# Substitutions in a minibinder for ZapA

Our target is the cell division protein ZapA from Membranihabitans.

Target sequence: MSDRDTKSLKVVIGGVNIPVKVHESEADQIHDISAKINTTLKDIQIRYPDKKLEEALAMTVLSLMVQKETETQVFPGEDELMDSFDQVDDLLDKLLQ

Starting binder: SVEEADRELAKEIVEIAKKHESEIQRILLIAYAMVSYPSKLEGHPGLSKKEQERRYNALFEEVEKELN

Predicted complex (target, then binder):
């Protein structure tokens, strides 16, 4: 099916609105996903109150990846994800020179 | 133009996110980009808080368009 089966949603992550596009069948999962992200992020912010939001979010990614590995499943694409975070940093630094 | 730069930034952010099949990974990448942008703008001389908010909102709209 084409894009007409997808929905544009706004998800709140760390108090910030994030635009996402998901299939209609996944809309309920998005709320569960955002809740897990925000719960992990809040715990990190309590433990490390001096971290900027973007740093705490990067730490949230690492925490979720560690949780995945304890399930005895391989977490494919971990190196690619870290490369993508570096690409975003480089992109933003370049455009704000 | 500033609008053209924001449009190109949004395209690149979405292209990076789309490389990943996991929804949680895509959401985290977009969230990281959207959160990092205001933080980097705060360090930019000459931008008021009001202009920083305007730039964030403009980027939000362009990312939303690229996702559609």

Every structure and outcome here comes from a computer model's view of the interface, not from measurement.

## Round 1: Q25->E and L29->V

We begin in the binder's second helix with Q25->E and L29->V, which together outperform the starting design in silico by a wide margin. E25 keeps glutamine's contact with target L81. Leucine 29 rested against target L81, S84 and F85, whereas valine only grazes them. Less bulk may let the helix settle, though we cannot credit either substitution alone. This is our new baseline.

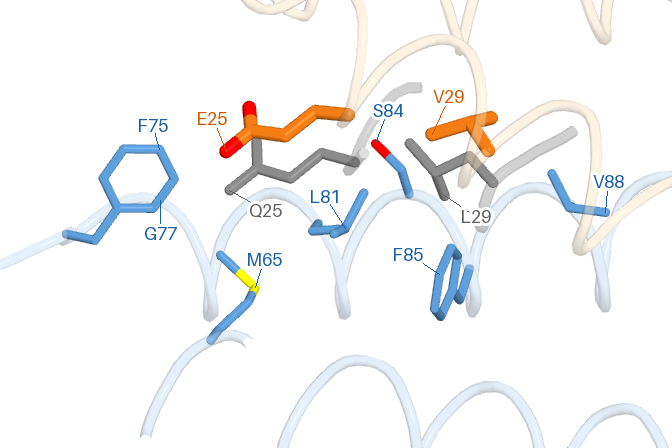
Q25->E and L29->V near target L81, S84 and F85, with old side chains gray, new ones orange and target residues blue. In every panel, a dashed line is a polar contact in that particular model; the text counts only contacts that most of the models share.

## Round 2: E12->D and R55->N

Next come E12->D in the first helix and R55->N in the third, and the pair ties with the baseline in silico. The shorter aspartate still reaches target L91. Arginine only brushed target L96, and asparagine finds no lasting partner. Little changes at either position, and the baseline stays.

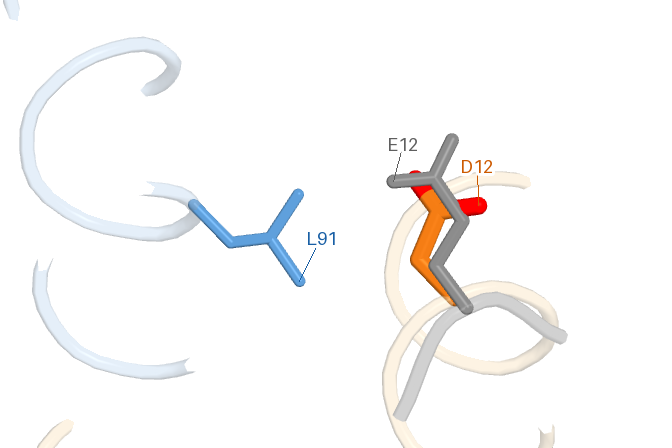
E12->D beside target L91.

## Round 3: Y32->V

Y32->V, in the second helix, underperforms in silico. Tyrosine lies across target E54, L57, F85, V88 and D89, and hydrogen bonds to D89. Valine reaches only L57 and F85, so it is probably too small to cover this broad patch. We keep tyrosine.

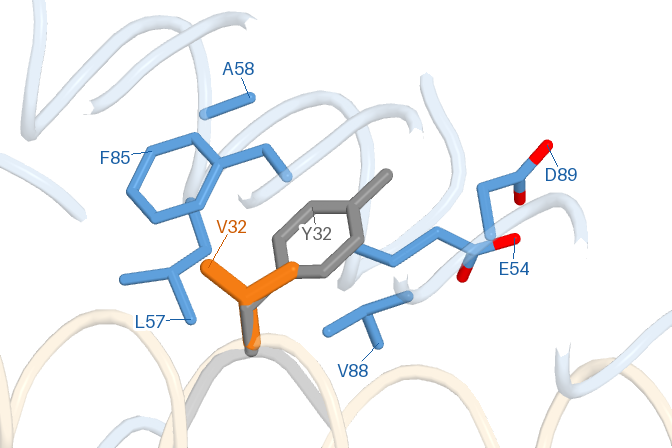
Y32->V among target E54, L57, F85, V88 and D89.

## Round 4: Y32->L

What about Y32->L? In silico, it also underperforms the baseline. Leucine retains target E54, L57 and F85, but gives up V88, D89 and the hydrogen bond. Both aliphatic replacements shrink the footprint, which suggests that a ring's reach matters here. Tyrosine stays.

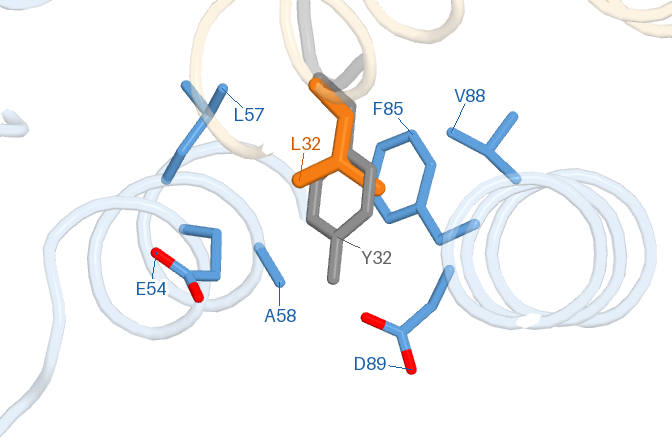
Y32->L among target E54, L57, F85, V88 and D89.

## Round 5: S36->A

One turn further along, S36->A outperforms the baseline in silico. Serine and alanine both sit against target E54, but binder K40 now adds a salt bridge to target D89, and binder Y37 meets target L92. Alanine favors helices and has no hydroxyl to bury, which may help these neighbors line up. We carry it forward.

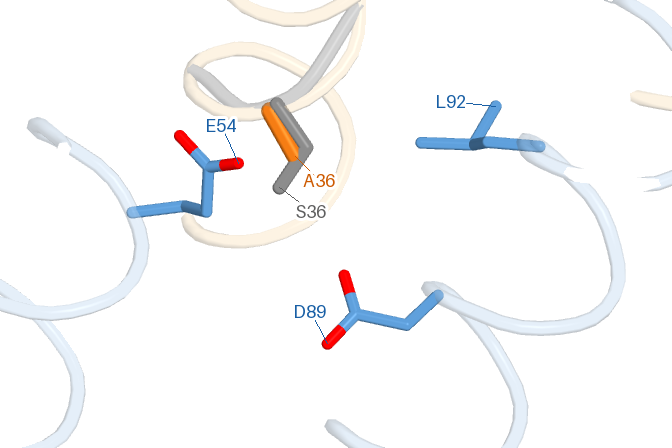
S36->A near target E54, D89 and L92.

## Round 6: S39->R

With S39->R, near the end of the second helix, the design underperforms drastically in silico. Serine makes a hydrogen bond to target E54. Arginine might seem a natural partner for that glutamate, but the model cannot place this complex reliably, so we have no contacts to explain the drop. Serine remains.

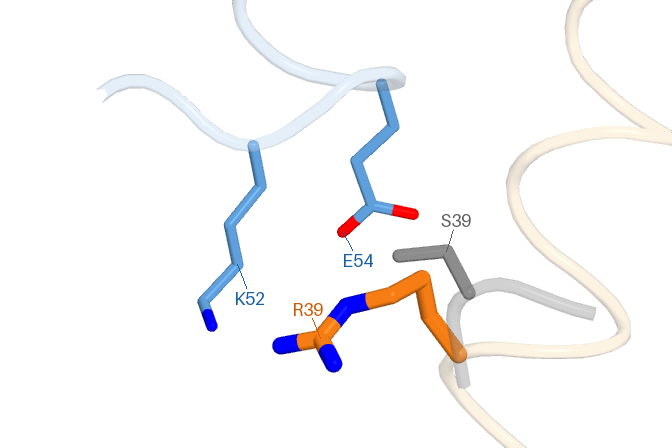
S39->R near target K52 and E54.

## Round 7: A36->K

Back at position 36, A36->K heavily underperforms in silico. Lysine keeps alanine's contact with target E54, reaches target L92 and forms a salt bridge with target D89. Yet binder Y32 loses target E54 and L57. The long side chain seems to disturb nearby packing more than the charge pair can repay, and we keep alanine.

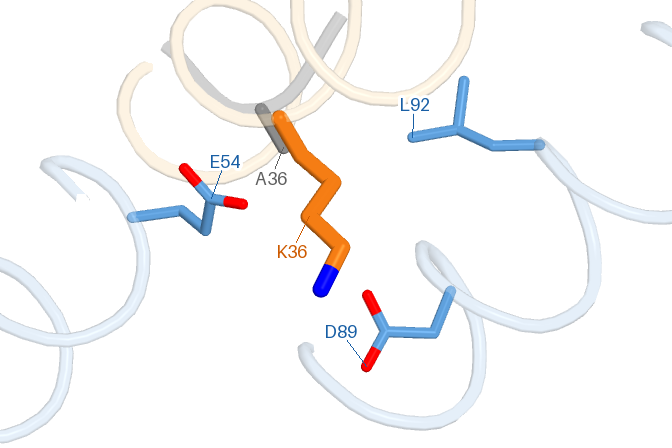
A36->K near target E54, D89 and L92.

## Round 8: I27->L, Y32->F and V35->M

Now we make I27->L, Y32->F and V35->M, all in the second helix, and the trio outperforms the baseline in silico. Position 27 keeps target V20 and trades I30 for V11 and I13. Phenylalanine holds target E54, F85 and V88, while dropping L57 and the hydrogen bond to D89. Methionine keeps target L53, E54 and L57, and exchanges V16 for I13.

The hydrophobic side chains may simply fit better, but this round cannot apportion the gain. All three enter the baseline.

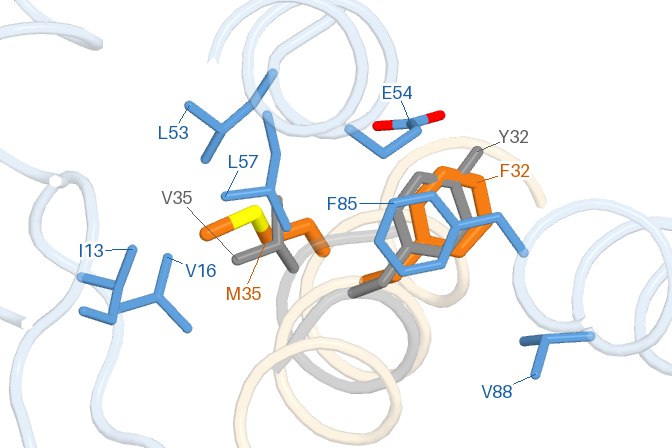
Y32->F and V35->M among target I13, L53, E54, L57, F85 and V88.

## Round 9: H44->V

In the loop after the second helix, H44->V leaves the design level with the baseline in silico. Histidine leans on target L96 and hydrogen bonds to its backbone, while valine hardly reaches it. This contact at the edge appears dispensable, but with nothing gained, histidine stays.

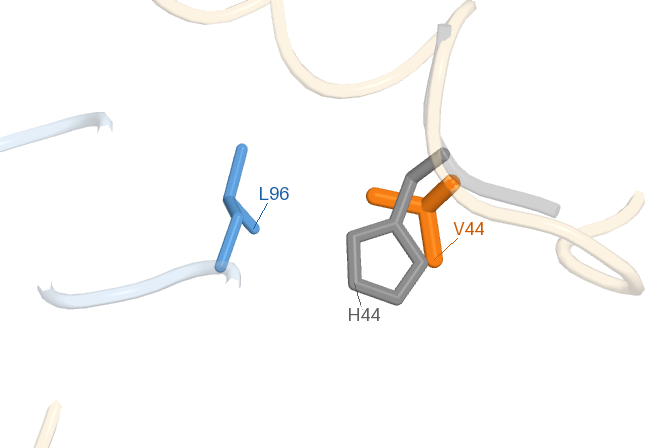
H44->V beside target L96.

## Round 10: M34->R and S39->R

Pairing M34->R with S39->R in the second helix gives a design that underperforms severely in silico. Position 34 shifts from target I18 to V16, bringing a charge to a hydrophobic strand surface. R39 loses serine's hydrogen bond to target E54 and finds no stable replacement. S39->R was costly alone, so we cannot judge M34->R separately. Neither is kept.

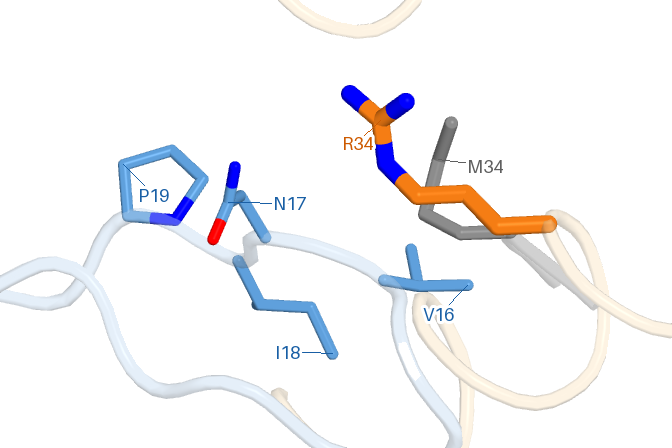
M34->R beside target V16, N17, I18 and P19.

## Round 11: F60->Y

Moving to the third helix, F60->Y underperforms in silico. Tyrosine keeps phenylalanine's contacts with target K10, N17 and P19, and adds I18. However, binder E64 loses its salt bridge to target K10, and binder I24 loses target I37. Those losses may outweigh the extra packing, so phenylalanine remains.

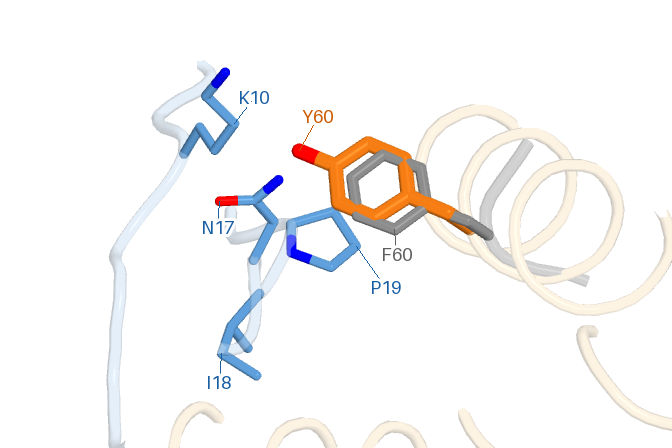
F60->Y against target K10, N17, I18 and P19.

## Round 12: L9->A

L9->A, in the first helix, outperforms the baseline in silico. Leucine touched target L91, L92 and L95, and alanine touches only L95. But binder I13 now meets target L91, and binder Y37 reaches target L95. Trimming one side chain may let its neighbors close in on these leucines. Alanine joins the baseline.

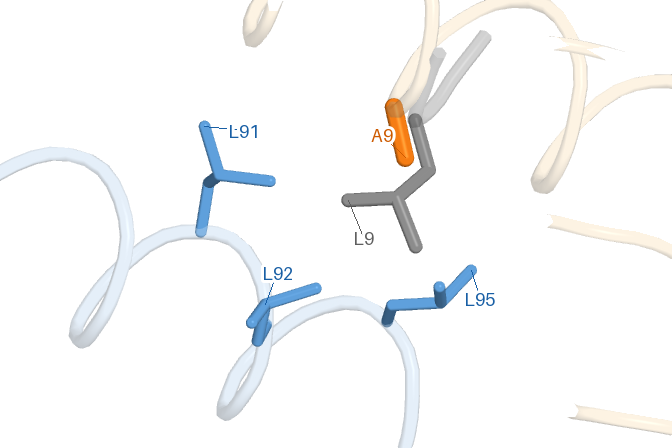
L9->A facing target L91, L92 and L95.

## Round 13: D6->T, F32->Y and S39->R

Here we combine D6->T in the first helix with F32->Y and S39->R in the second, and in silico the result greatly underperforms. Position 6 only skims target L95, before and after. Tyrosine adds target L53 and L57 and restores the hydrogen bond to D89. R39 lies against target L53, without serine's bond to E54. Given round 6, arginine is the likeliest cause, though it is not isolated here. The baseline holds.

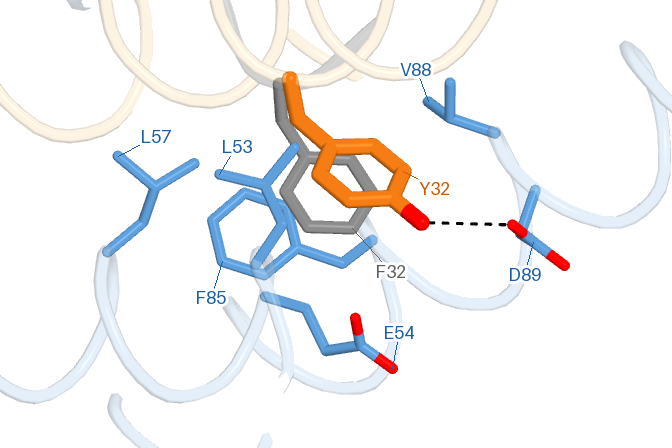
F32->Y among target L53, E54, L57, F85, V88 and D89.

## Round 14: M35->T

On its own, M35->T underperforms in silico. Methionine stretches between target I13 on a strand and L53, E54 and L57 on a helix. Threonine keeps L53 and E54 and picks up V16, but loses I13 and L57. It is probably too short to span the site, and we retain methionine.

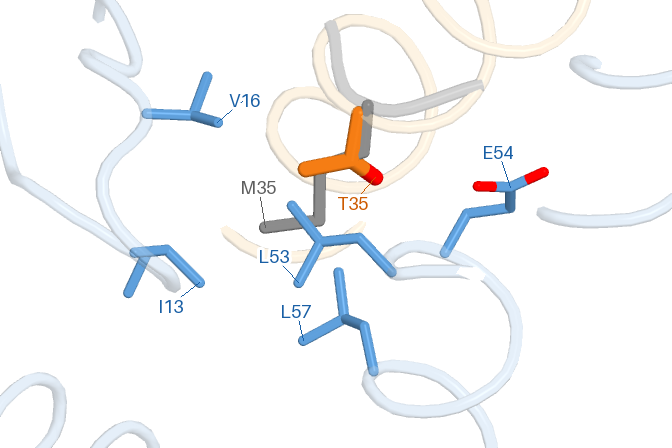
M35->T among target I13, V16, L53, E54 and L57.

## Round 15: M35->V

Restoring the original residue with M35->V makes the design underperform sharply in silico. Like threonine, valine touches target V16, L53 and E54 and misses I13 and L57. Since valine is hydrophobic, length or shape looks more important here than polarity. The contacts do not tell us why its drop is larger than threonine's. Methionine stays.

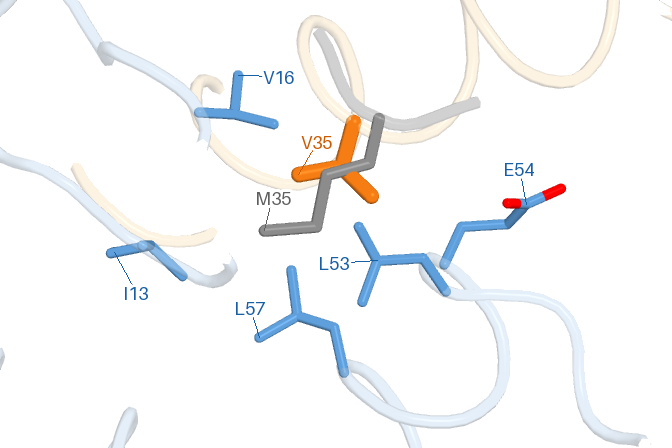
M35->V among target I13, V16, L53, E54 and L57.

## Round 16: A9->I, E23->Q and V29->T

Taken together, A9->I in the first helix and E23->Q and V29->T in the second roughly match the baseline in silico. Isoleucine adds target L91, which binder I13 then loses. Glutamine, at the start of the second helix, removes a like-charge pairing with target E26 but forfeits hydrogen bonds to target H23. Position 29 remains loosely engaged. Gains and losses may cancel, and we keep none of the three.

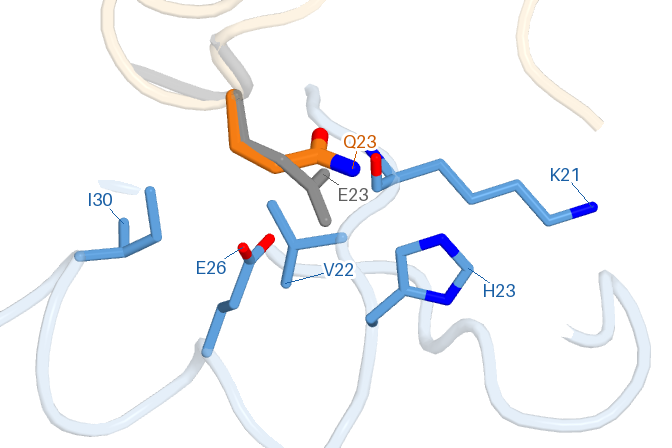
E23->Q near target V22, H23 and E26.

## Round 17: E64->Y

In the third helix, E64->Y underperforms the baseline in silico. Glutamate touches target P19 and forms a salt bridge with target K10. Tyrosine lies against both and adds target S8, but it has no charge to offer the lysine. The ion pair seems worth more than the added surface, so glutamate remains.

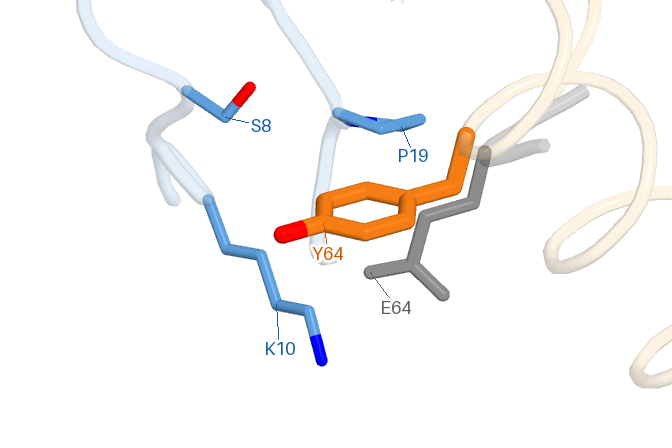
E64->Y near target S8, K10 and P19.

## Round 18: I16->R, E23->H and F32->L

With I16->R in the first helix and E23->H and F32->L in the second, the design underperforms in silico by a large margin. Arginine keeps target S84, Q87 and V88 and adds a salt bridge to D83. Histidine swaps target V22 and H23 for I30 and a hydrogen bond to E26. Leucine gains target L53 and L57 but loses D89.

Leucine also cost us in round 4, though we cannot separate these three substitutions. None is carried forward.

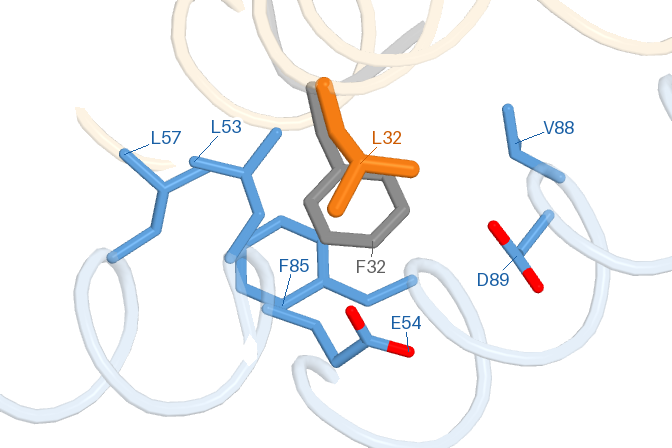
F32->L among target L53, E54, L57, F85, V88 and D89.

## What this target wants

Our best design is the baseline from round 12, carrying L9->A, Q25->E, I27->L, L29->V, Y32->F, V35->M and S36->A. It far outperforms the start in silico, and its interface is predicted with confidence.

Final binder: SVEEADREAAKEIVEIAKKHESEIERLLVIAFAMMAYPSKLEGHPGLSKKEQERRYNALFEEVEKELN

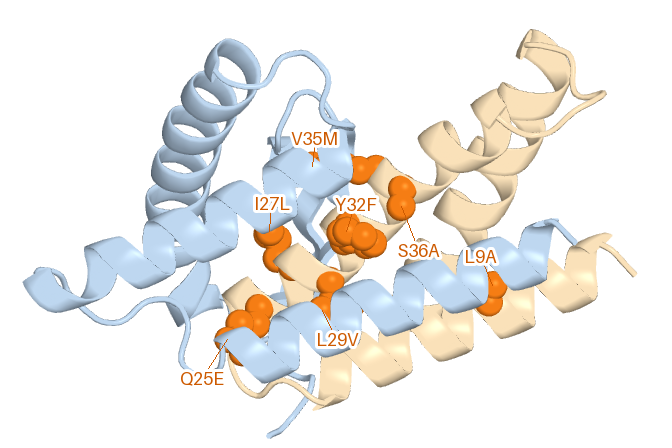
The final complex, with the target pale blue, the binder pale orange and the side chains that differ from the start as orange spheres.

The binder's second helix carries the core of the modelled interface. The predictions favor an aromatic ring at 32, against target F85 and V88, and a long, flexible hydrophobic side chain at 35, spanning target I13 and L57. Beside them, they favor alanine at 36 and serine at 39, which hydrogen bonds to target E54. Binder L27 and L28 supply further packing, and K40 pairs with target D89 and D93, though none was tested alone.

On the flanks, the predictions favor alanine over leucine at 9, phenylalanine over tyrosine at 60, and glutamate at 64 opposite target K10. They weigh against valine or leucine at 32, short branched residues at 35, lysine at 36 and arginine at 39. For this target, a new salt bridge or extra contact is no guarantee of a better prediction, especially when it disturbs the packing or charge pairs around it.